A phenylalanine flanked by leucines and a methionine marks a largely nonpolar, helical surface on a sulfhydryl oxidase from Phytophthora. A 63-residue minibinder lays two helices across this surface. All structures and binding outcomes described here come from computational prediction, and none has been tested by experiment.

Target sequence: MGFFTRSMPDKEEKECPVNRETLGNATWALLHTMGLAYPDKPSPEYQAKARTFMETLALLYPCGYCAEDFQKEVAKNPPRVNSRTTFSLWLCEQHNLVSIKLDKPTFECTMANLEERWWTGKPGCQSEK

Starting binder: QRISDETLEEMFDFMLEAFDAIAEEMEEEEEDEEGGEEAEEERIRIFYRLISYLLRQFRQLRQ

Structure prediction before any mutation:
């Protein structure tokens, strides 16, 4: 008869809690990857799904300060979901707005740079088979 | 290599369904009137698991 063990990481208390920075970095990685995978010629239904996704993300994001700020930006400049290029560039522009508010360097928003950073990777990022 | 349009659409549908479930949990927490730091921390963990799962799916499709 065993003991109850949750399906959780090691219980040694060396695991750090997920913080806002870690969540934010992961979220931007996902968003950029989705933009680069987005169809070149999306159907109207697909465009509606992408708009709903971005609006819902902004509503539910668990950093209230961040969420309120992003909701305002989305309302002022709705997601450009009509193509892969416009959506990817829109996401890059939103990421830069956050970077500026955090006094961090901005990114040069070109499709080539975005693909290198978020899709194909820079040379050396493929260290394993 | 790009993910197929069909697979990507399935991932979008999954994400929207996950958001609906999260929204329902948040509504239940508001009715409990005890929202706060513990609820926010739990939402951060749930969100991070979803985001991490999706990132892993994209990475597997690229292999």
């Amino acid at each position: 008869m065993g003991f109850f063990t949750r399906s959780m990481p090691d219980k040694e208390e060396k695991e750090c809690p997920v913080n806002r920075e870690t969540l934010g970095n992961a979220t931007w990685a996902l968003l950029h990857t989705m933009g680069l995978a987005y169809p070149d010629k999306p159907s109207p239904e697909y465009q509606a799904k992408a708009r709903t996704f971005m609006e819902t993300l902004a509503l539910l994001y668990p950093c209230g300060y961040c969420a309120e700020d992003f909701q305002k930006e989305v309302a002022k400049n709705p997601p450009r979901v009509n193509s892969r290029t416009t959506f990817s560039l829109w996401l890059c522009e939103q990421h830069n707005l956050v970077s500026i508010k955090l006094d961090k360097p901005t990114f040069e928003c070109t499709m080539a740079n975005l693909e290198e950073r978020w899709w194909t990777g820079k040379p050396g990022c493929q260290s394993e088979k | 290599q790009r993910i197929s349009d069909e697979t990507l659409e399935e991932m979008f549908d999954f994400m929207l369904e996950a958001f609906d479930a999260i929204a329902e949990e948040m509504e239940e927490e508001e009715e409990d009137e005890e929202g706060g730091e513990e609820a926010e921390e739990e939402r951060i963990r749930i969100f991070y698991r979803l985001i991490s799962y999706l990132l892993r799916q994209f990475r597997q499709l690229r292999q």

Each variant is built on, and compared with, the best design so far, called the template. Substitutions are always in the binder, and residues of the enzyme are identified as the target's.

The first variant is Met15Trp. Met15, in helix 1, lies against target Met34 and Phe53. Predicted binding is sharply reduced, and the binder can no longer be placed with confidence. A rigid indole probably cannot fit the space that a slender, flexible methionine occupies.

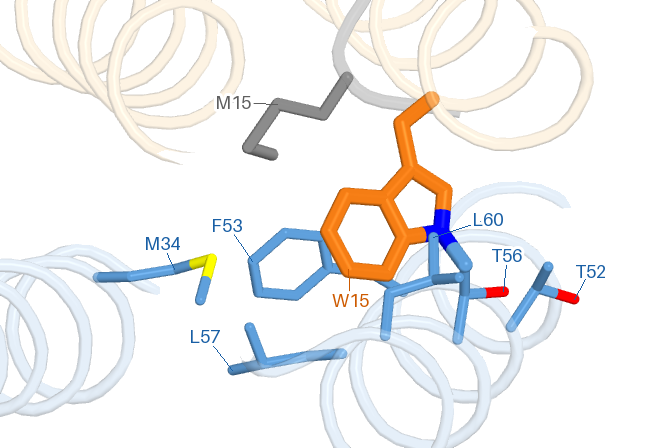
Met15Trp near target Met34 and Phe53, with the old side chain in gray, the new one in orange and target residues in blue. Each close-up shows one of several predicted models, with close polar atoms joined by dashes; only those that persist from model to model count as bonds in the text.

Leu16Ile/Ala23Leu/Phe47Leu alters both helices. In helix 1, Leu16 touches target Lys49, Thr52 and Phe53, and Ala23 touches target Leu60; in helix 2, Phe47 meets target Leu23, Leu57, Leu60, Tyr61 and Pro62. The combination greatly reduces predicted binding and yields no reliable pose. Removing such a well-surrounded ring is a plausible cause, but the three substitutions cannot be separated here.

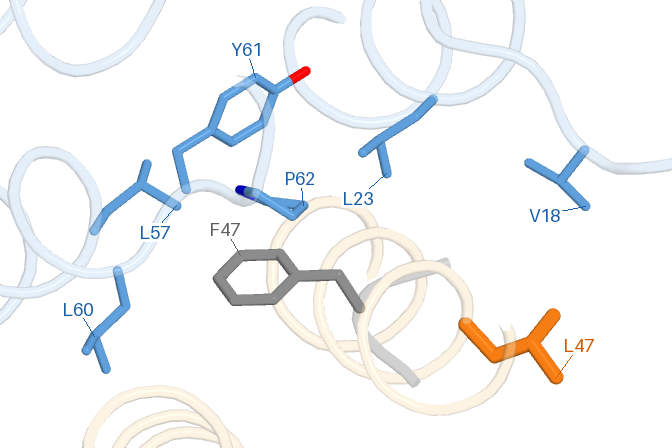
Phe47Leu, superimposed on the template's pose, with target Leu23, Leu57, Leu60, Tyr61 and Pro62.

Leu16Ile returns in Leu16Ile/Arg43Ala/Leu55Met. In helix 2, Arg43 grazes target Pro62 and Leu55 rests on target Ala29 and Leu30. Predicted binding is essentially unchanged. Ile16 keeps target Thr52 and Phe53, Ala43 settles against target Pro62, and Met55 keeps target Leu30. Since isoleucine is tolerated here, the preceding loss more likely arose at position 23 or 47.

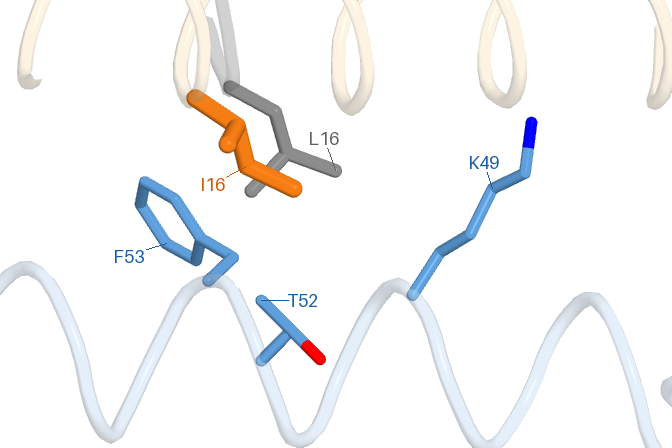
Leu16Ile with target Lys49, Thr52 and Phe53.

Glu41Gln replaces a helix 2 residue that has no lasting contact with the target. Predicted binding is improved, and this variant becomes the template. The new amide forms a hydrogen bond to the backbone of target Val18. That bond may help, but so may the simple removal of a negative charge from a very acidic binder.

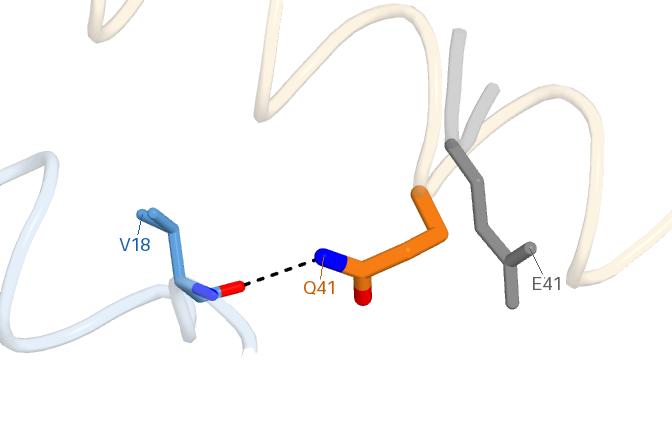
Glu41Gln with target Val18.

Phe19Leu changes a helix 1 ring that sits among target Phe53, Thr56, Leu57 and Leu60. The result is a large reduction in predicted binding, with no dependable placement of the binder. Leucine is nonpolar too, but it probably lacks the reach and flat surface needed to cover this patch.

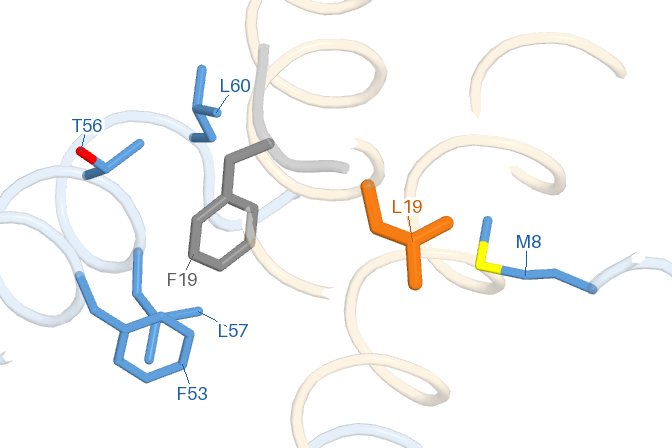
Phe19Leu, superimposed on the template's pose, with target Phe53, Thr56, Leu57 and Leu60.

In Phe14Tyr/Ile44Phe/Leu61Ile, only Ile44 of helix 2 starts in steady contact, touching target Val18, Leu23 and Pro62. Predicted binding is reduced. Phe44 keeps those neighbors and adds target Arg20, while the other two positions remain out of contact. The ring may be too bulky, or the other substitutions may disturb the binder itself; the contacts do not say which.

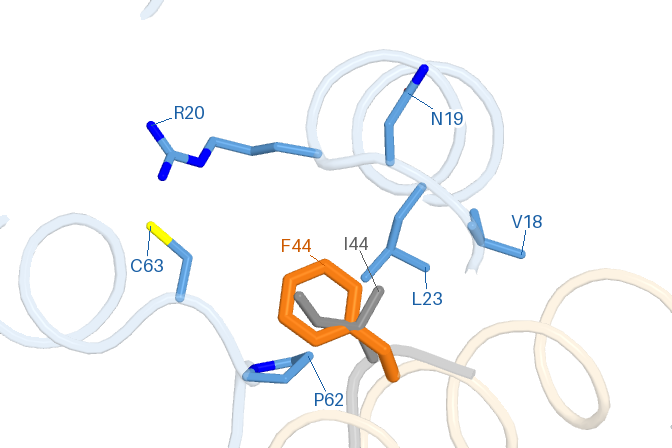
Ile44Phe with target Val18, Arg20, Leu23 and Pro62.

Next comes Leu8Gln/Ala18Glu/Gln57Leu. Leu8, early in helix 1, nestles against target Ala37, Pro39 and Tyr46, whereas Ala18 and Gln57 have no regular partners. This variant reduces predicted binding. Gln8 hydrogen-bonds to the backbone of target Ala37 but leaves target Tyr46, Glu18 makes no contact, and Leu57 reaches target Phe4. A polar group in the nonpolar niche at position 8 is one possible cause.

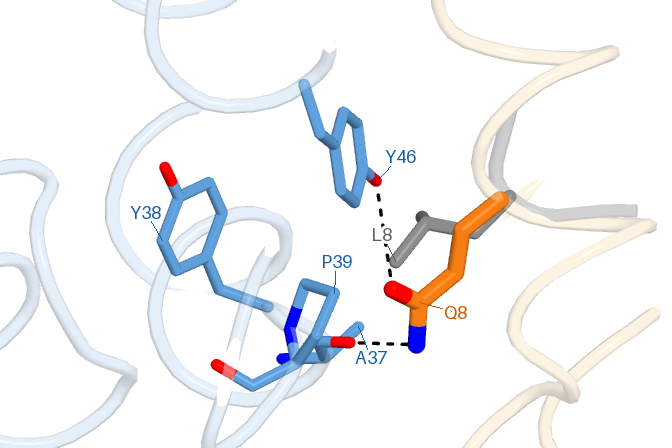
Leu8Gln with target Ala37, Pro39 and Tyr46.

Glu10Lys reverses the charge of a helix 1 residue that does not engage the target. Predicted binding stays about the same. Lys10 finds no partner either, which suggests that charge matters little at this position.

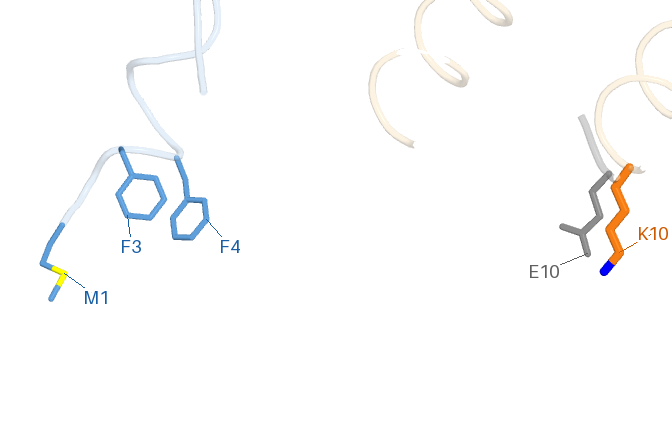
Glu10Lys with target Met1, Phe3 and Phe4.

Asp5Glu/Glu9Leu/Phe58Tyr acts on one end of the interface. In helix 1, Asp5 only brushes target Pro39, and Glu9 touches target Tyr46 and forms a salt bridge with target Lys49, but also lies near the like-charged target Glu45. Phe58, in helix 2, covers target Leu30, Thr33, Met34 and Ala37. Together the substitutions improve predicted binding, and all three pass into the template.

The longer Glu5 lies against target Pro39, Ser43 and Tyr46, and hydrogen-bonds to both the side chain and backbone of that serine. Leu9 rests on target Glu45, Tyr46 and Lys49, giving up the salt bridge but also the likely repulsion. Tyr58 keeps the same four neighbors. This variant alone cannot apportion the credit.

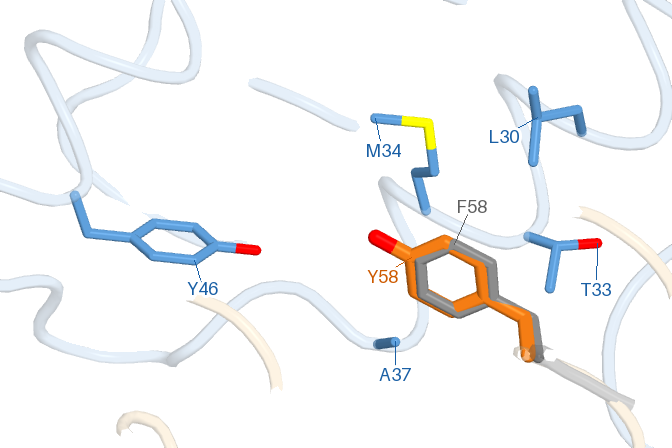
Phe58Tyr with target Leu30, Thr33, Met34 and Ala37.

Leu9Lys/Tyr53Phe/Leu55Val changes the new Leu9, along with two helix 2 residues: Tyr53, which touches target Pro9, and Leu55, which now touches target Ala29, Leu30 and Thr33. Predicted binding is reduced. Lys9 forms a salt bridge with target Glu45 but also lies beside the positive target Lys49. The binder's Phe53 loses its contact, and Val55 no longer reaches target Thr33. Any of these could outweigh the new ion pair.

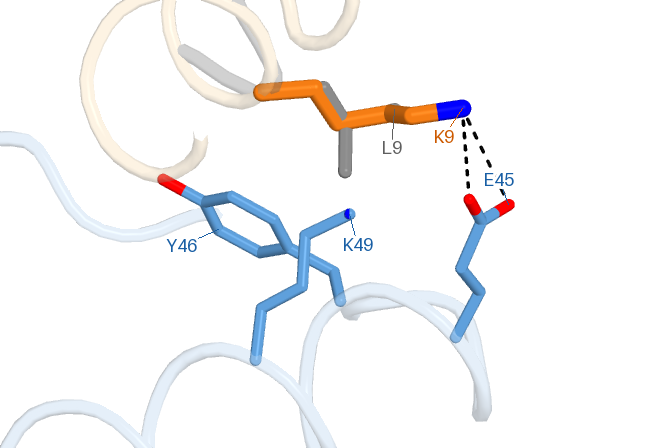
Leu9Lys with target Glu45, Tyr46 and Lys49.

Tyr58Phe removes just the hydroxyl from the ring over target Leu30, Thr33, Met34 and Ala37. The reversion reduces predicted binding, so tyrosine evidently contributes in this template. Both rings have the same neighbors, and the contacts offer no explanation for the preference.

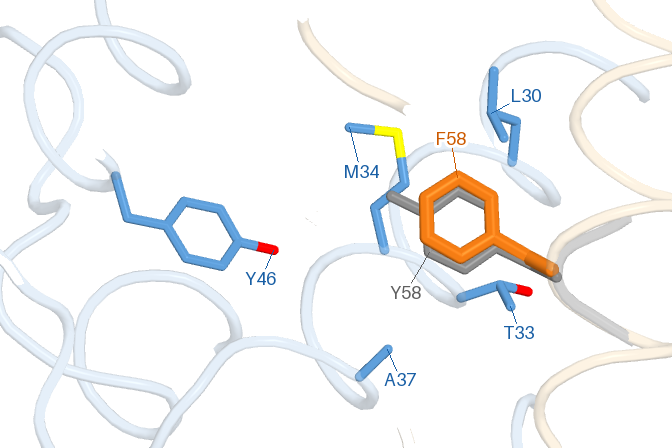
Tyr58Phe with target Leu30, Thr33, Met34, Ala37 and Tyr46.

Ile22Tyr enlarges a helix 1 residue that has no steady hold on the target. Predicted binding is effectively unchanged. Tyr22 reaches target Leu60, but the binder's Phe47 loses touch with that same leucine, so one contact may merely replace another.

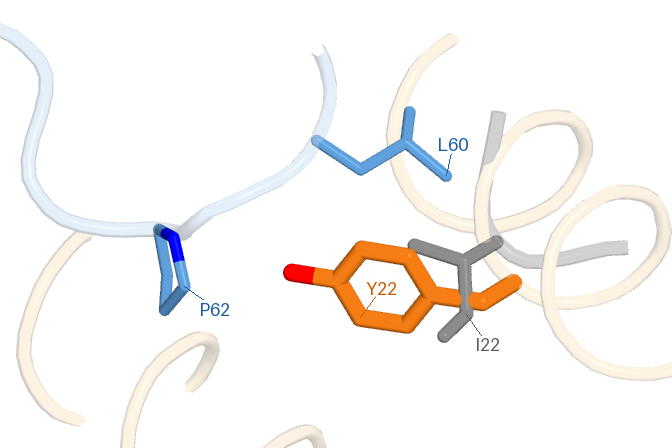
Ile22Tyr with target Leu60 and Pro62.

Glu24Ala trims a helix 1 side chain lying away from the interface. There is no appreciable change in predicted binding. Alanine makes no contact either, and this distant charge appears dispensable.

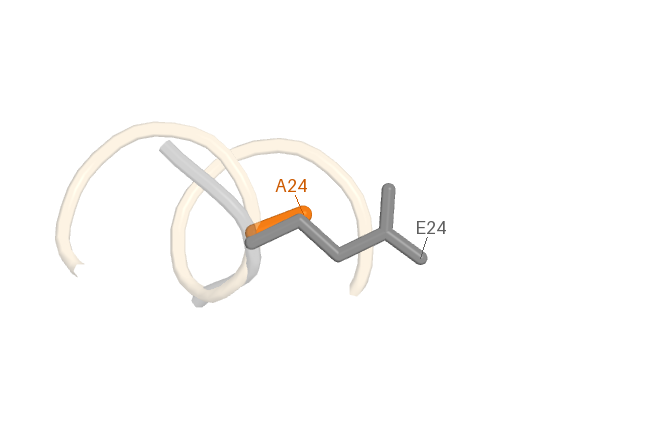
Glu24Ala, with no target residue near enough to be shown.

Leu8Gln is now made alone, again replacing the leucine beside target Ala37, Pro39 and Tyr46. Predicted binding is reduced. Gln8 forms hydrogen bonds to target Tyr46 and the backbone of target Ala37, but loses target Pro39. These bonds probably do not repay the cost of stripping water from the amide and giving up nonpolar packing.

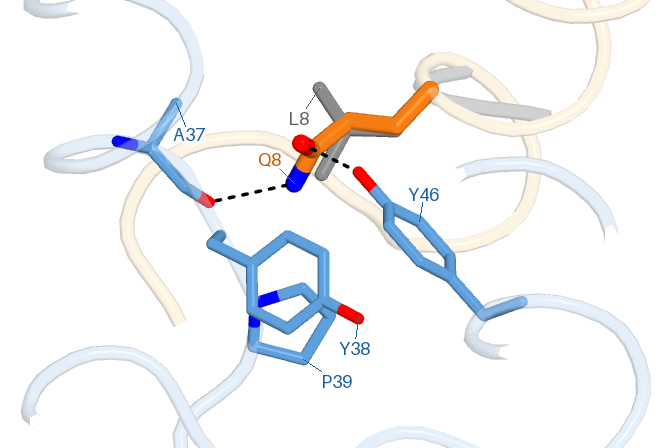
Leu8Gln as a single substitution, with target Ala37, Pro39 and Tyr46.

Leu9Glu/Ile22Phe/Ile46Val replaces the leucine on target Glu45, Tyr46 and Lys49, together with two isoleucines that lack stable target contacts. Here predicted binding is reduced. Glu9 regains both the salt bridge to target Lys49 and its proximity to target Glu45. Phe22 takes over target Leu60 from the binder's Phe47, and Val46, in helix 2, stays out of contact. Either charge at position 9 has a like-charged neighbor, which may favor leucine, although neither has been tried alone.

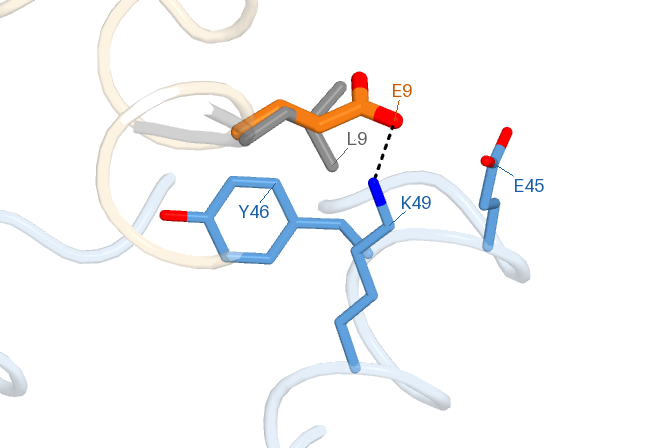
Leu9Glu with target Glu45, Tyr46 and Lys49.

Gln41Arg replaces the amide bonded to the backbone of target Val18. Predicted binding remains much as it was, although Arg41 makes no persistent contact. The hydrogen bond thus seems optional, and the earlier gain may owe more to the loss of glutamate.

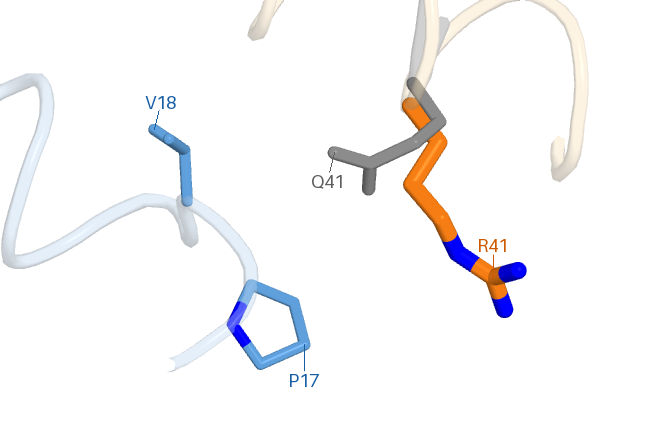
Gln41Arg with target Pro17 and Val18.

Gln57Leu, on its own, alters a helix 2 residue that just skims target Phe4. It leaves predicted binding about unchanged. Leu57 has no steady partner this time, and it is unlikely to have caused the loss in Leu8Gln/Ala18Glu/Gln57Leu.

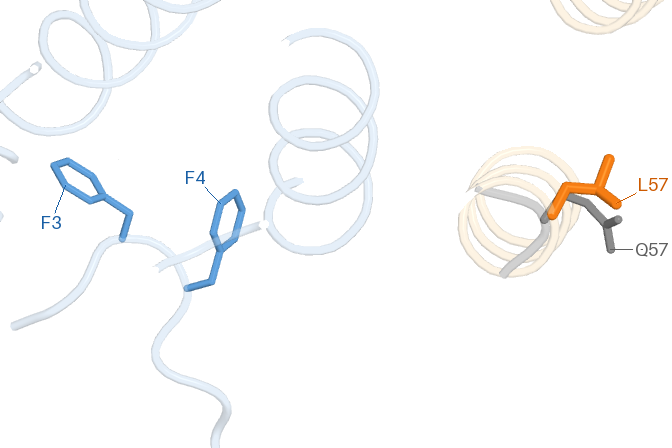
Gln57Leu with target Phe3 and Phe4.

Phe12Leu changes a helix 1 ring surrounded by target Met34, Tyr46, Lys49, Ala50 and Phe53. Predicted binding is improved, and the template now carries Leu12. The leucine keeps all these neighbors except the methionine. A smaller nonpolar side chain may seat more comfortably between the target's two aromatic rings.

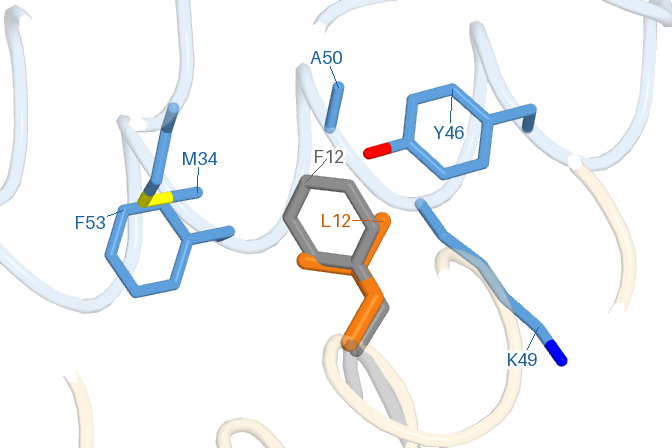
Phe12Leu with target Met34, Tyr46, Lys49, Ala50 and Phe53.

Leu12His puts an imidazole in place of the leucine against target Tyr46, Lys49, Ala50 and Phe53. This reduces predicted binding. His12 hydrogen-bonds to target Tyr46 but loses target Ala50, and the binder's Leu16 draws away from target Lys49 and Phe53. A polar ring seems ill suited to this pocket and may unsettle the packing nearby.

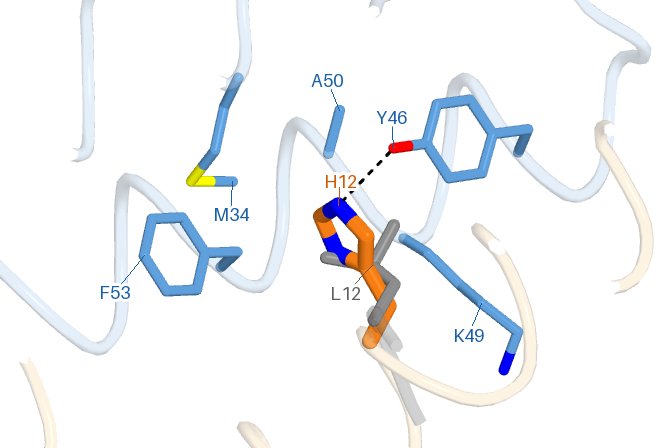
Leu12His with target Met34, Tyr46, Lys49, Ala50 and Phe53.

The best design overall is Asp5Glu/Glu9Leu/Phe12Leu/Glu41Gln/Phe58Tyr. Its predicted binding is greatly improved over the starting binder, and its interface is modelled with confidence.

Final binder: QRISEETLLEMLDFMLEAFDAIAEEMEEEEEDEEGGEEAEQERIRIFYRLISYLLRQYRQLRQ

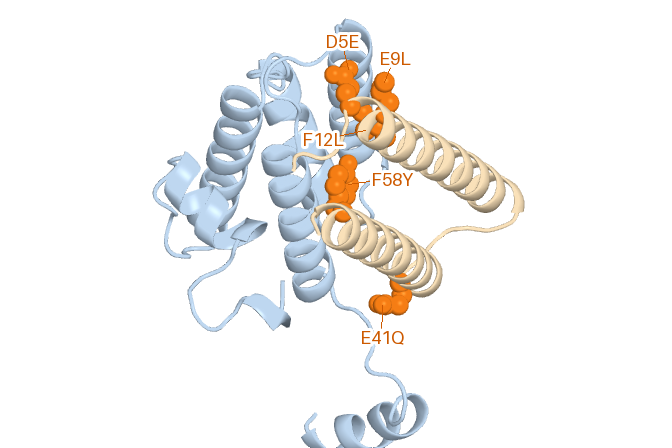
The final complex, with the target in pale blue, the binder in pale orange and side chains that differ from the start as orange spheres.

For this target, the predictions favor nonpolar side chains matched in size to each pocket. Helix 1 does best with leucine at position 8 beside target Ala37, Pro39 and Tyr46, and with Leu12, Met15 and Phe19 around target Phe53. In helix 2, tyrosine is preferred to phenylalanine at position 58, over target Leu30 and Met34. The binder's Ile44 and Phe47, near target Leu23 and Pro62, appear worth keeping, though they were changed only in combinations. With the same caution, the predictions favor Glu5 reaching target Ser43 and an uncharged Leu9 between target Glu45 and Lys49. Position 41 does better with glutamine or arginine than with glutamate, while positions 10, 22, 24 and 57 tolerate the changes tried.

The predictions disfavor a bulky ring at position 15, leucine in place of the ring at 19, and polar side chains at 8 or 12, even when these form new hydrogen bonds.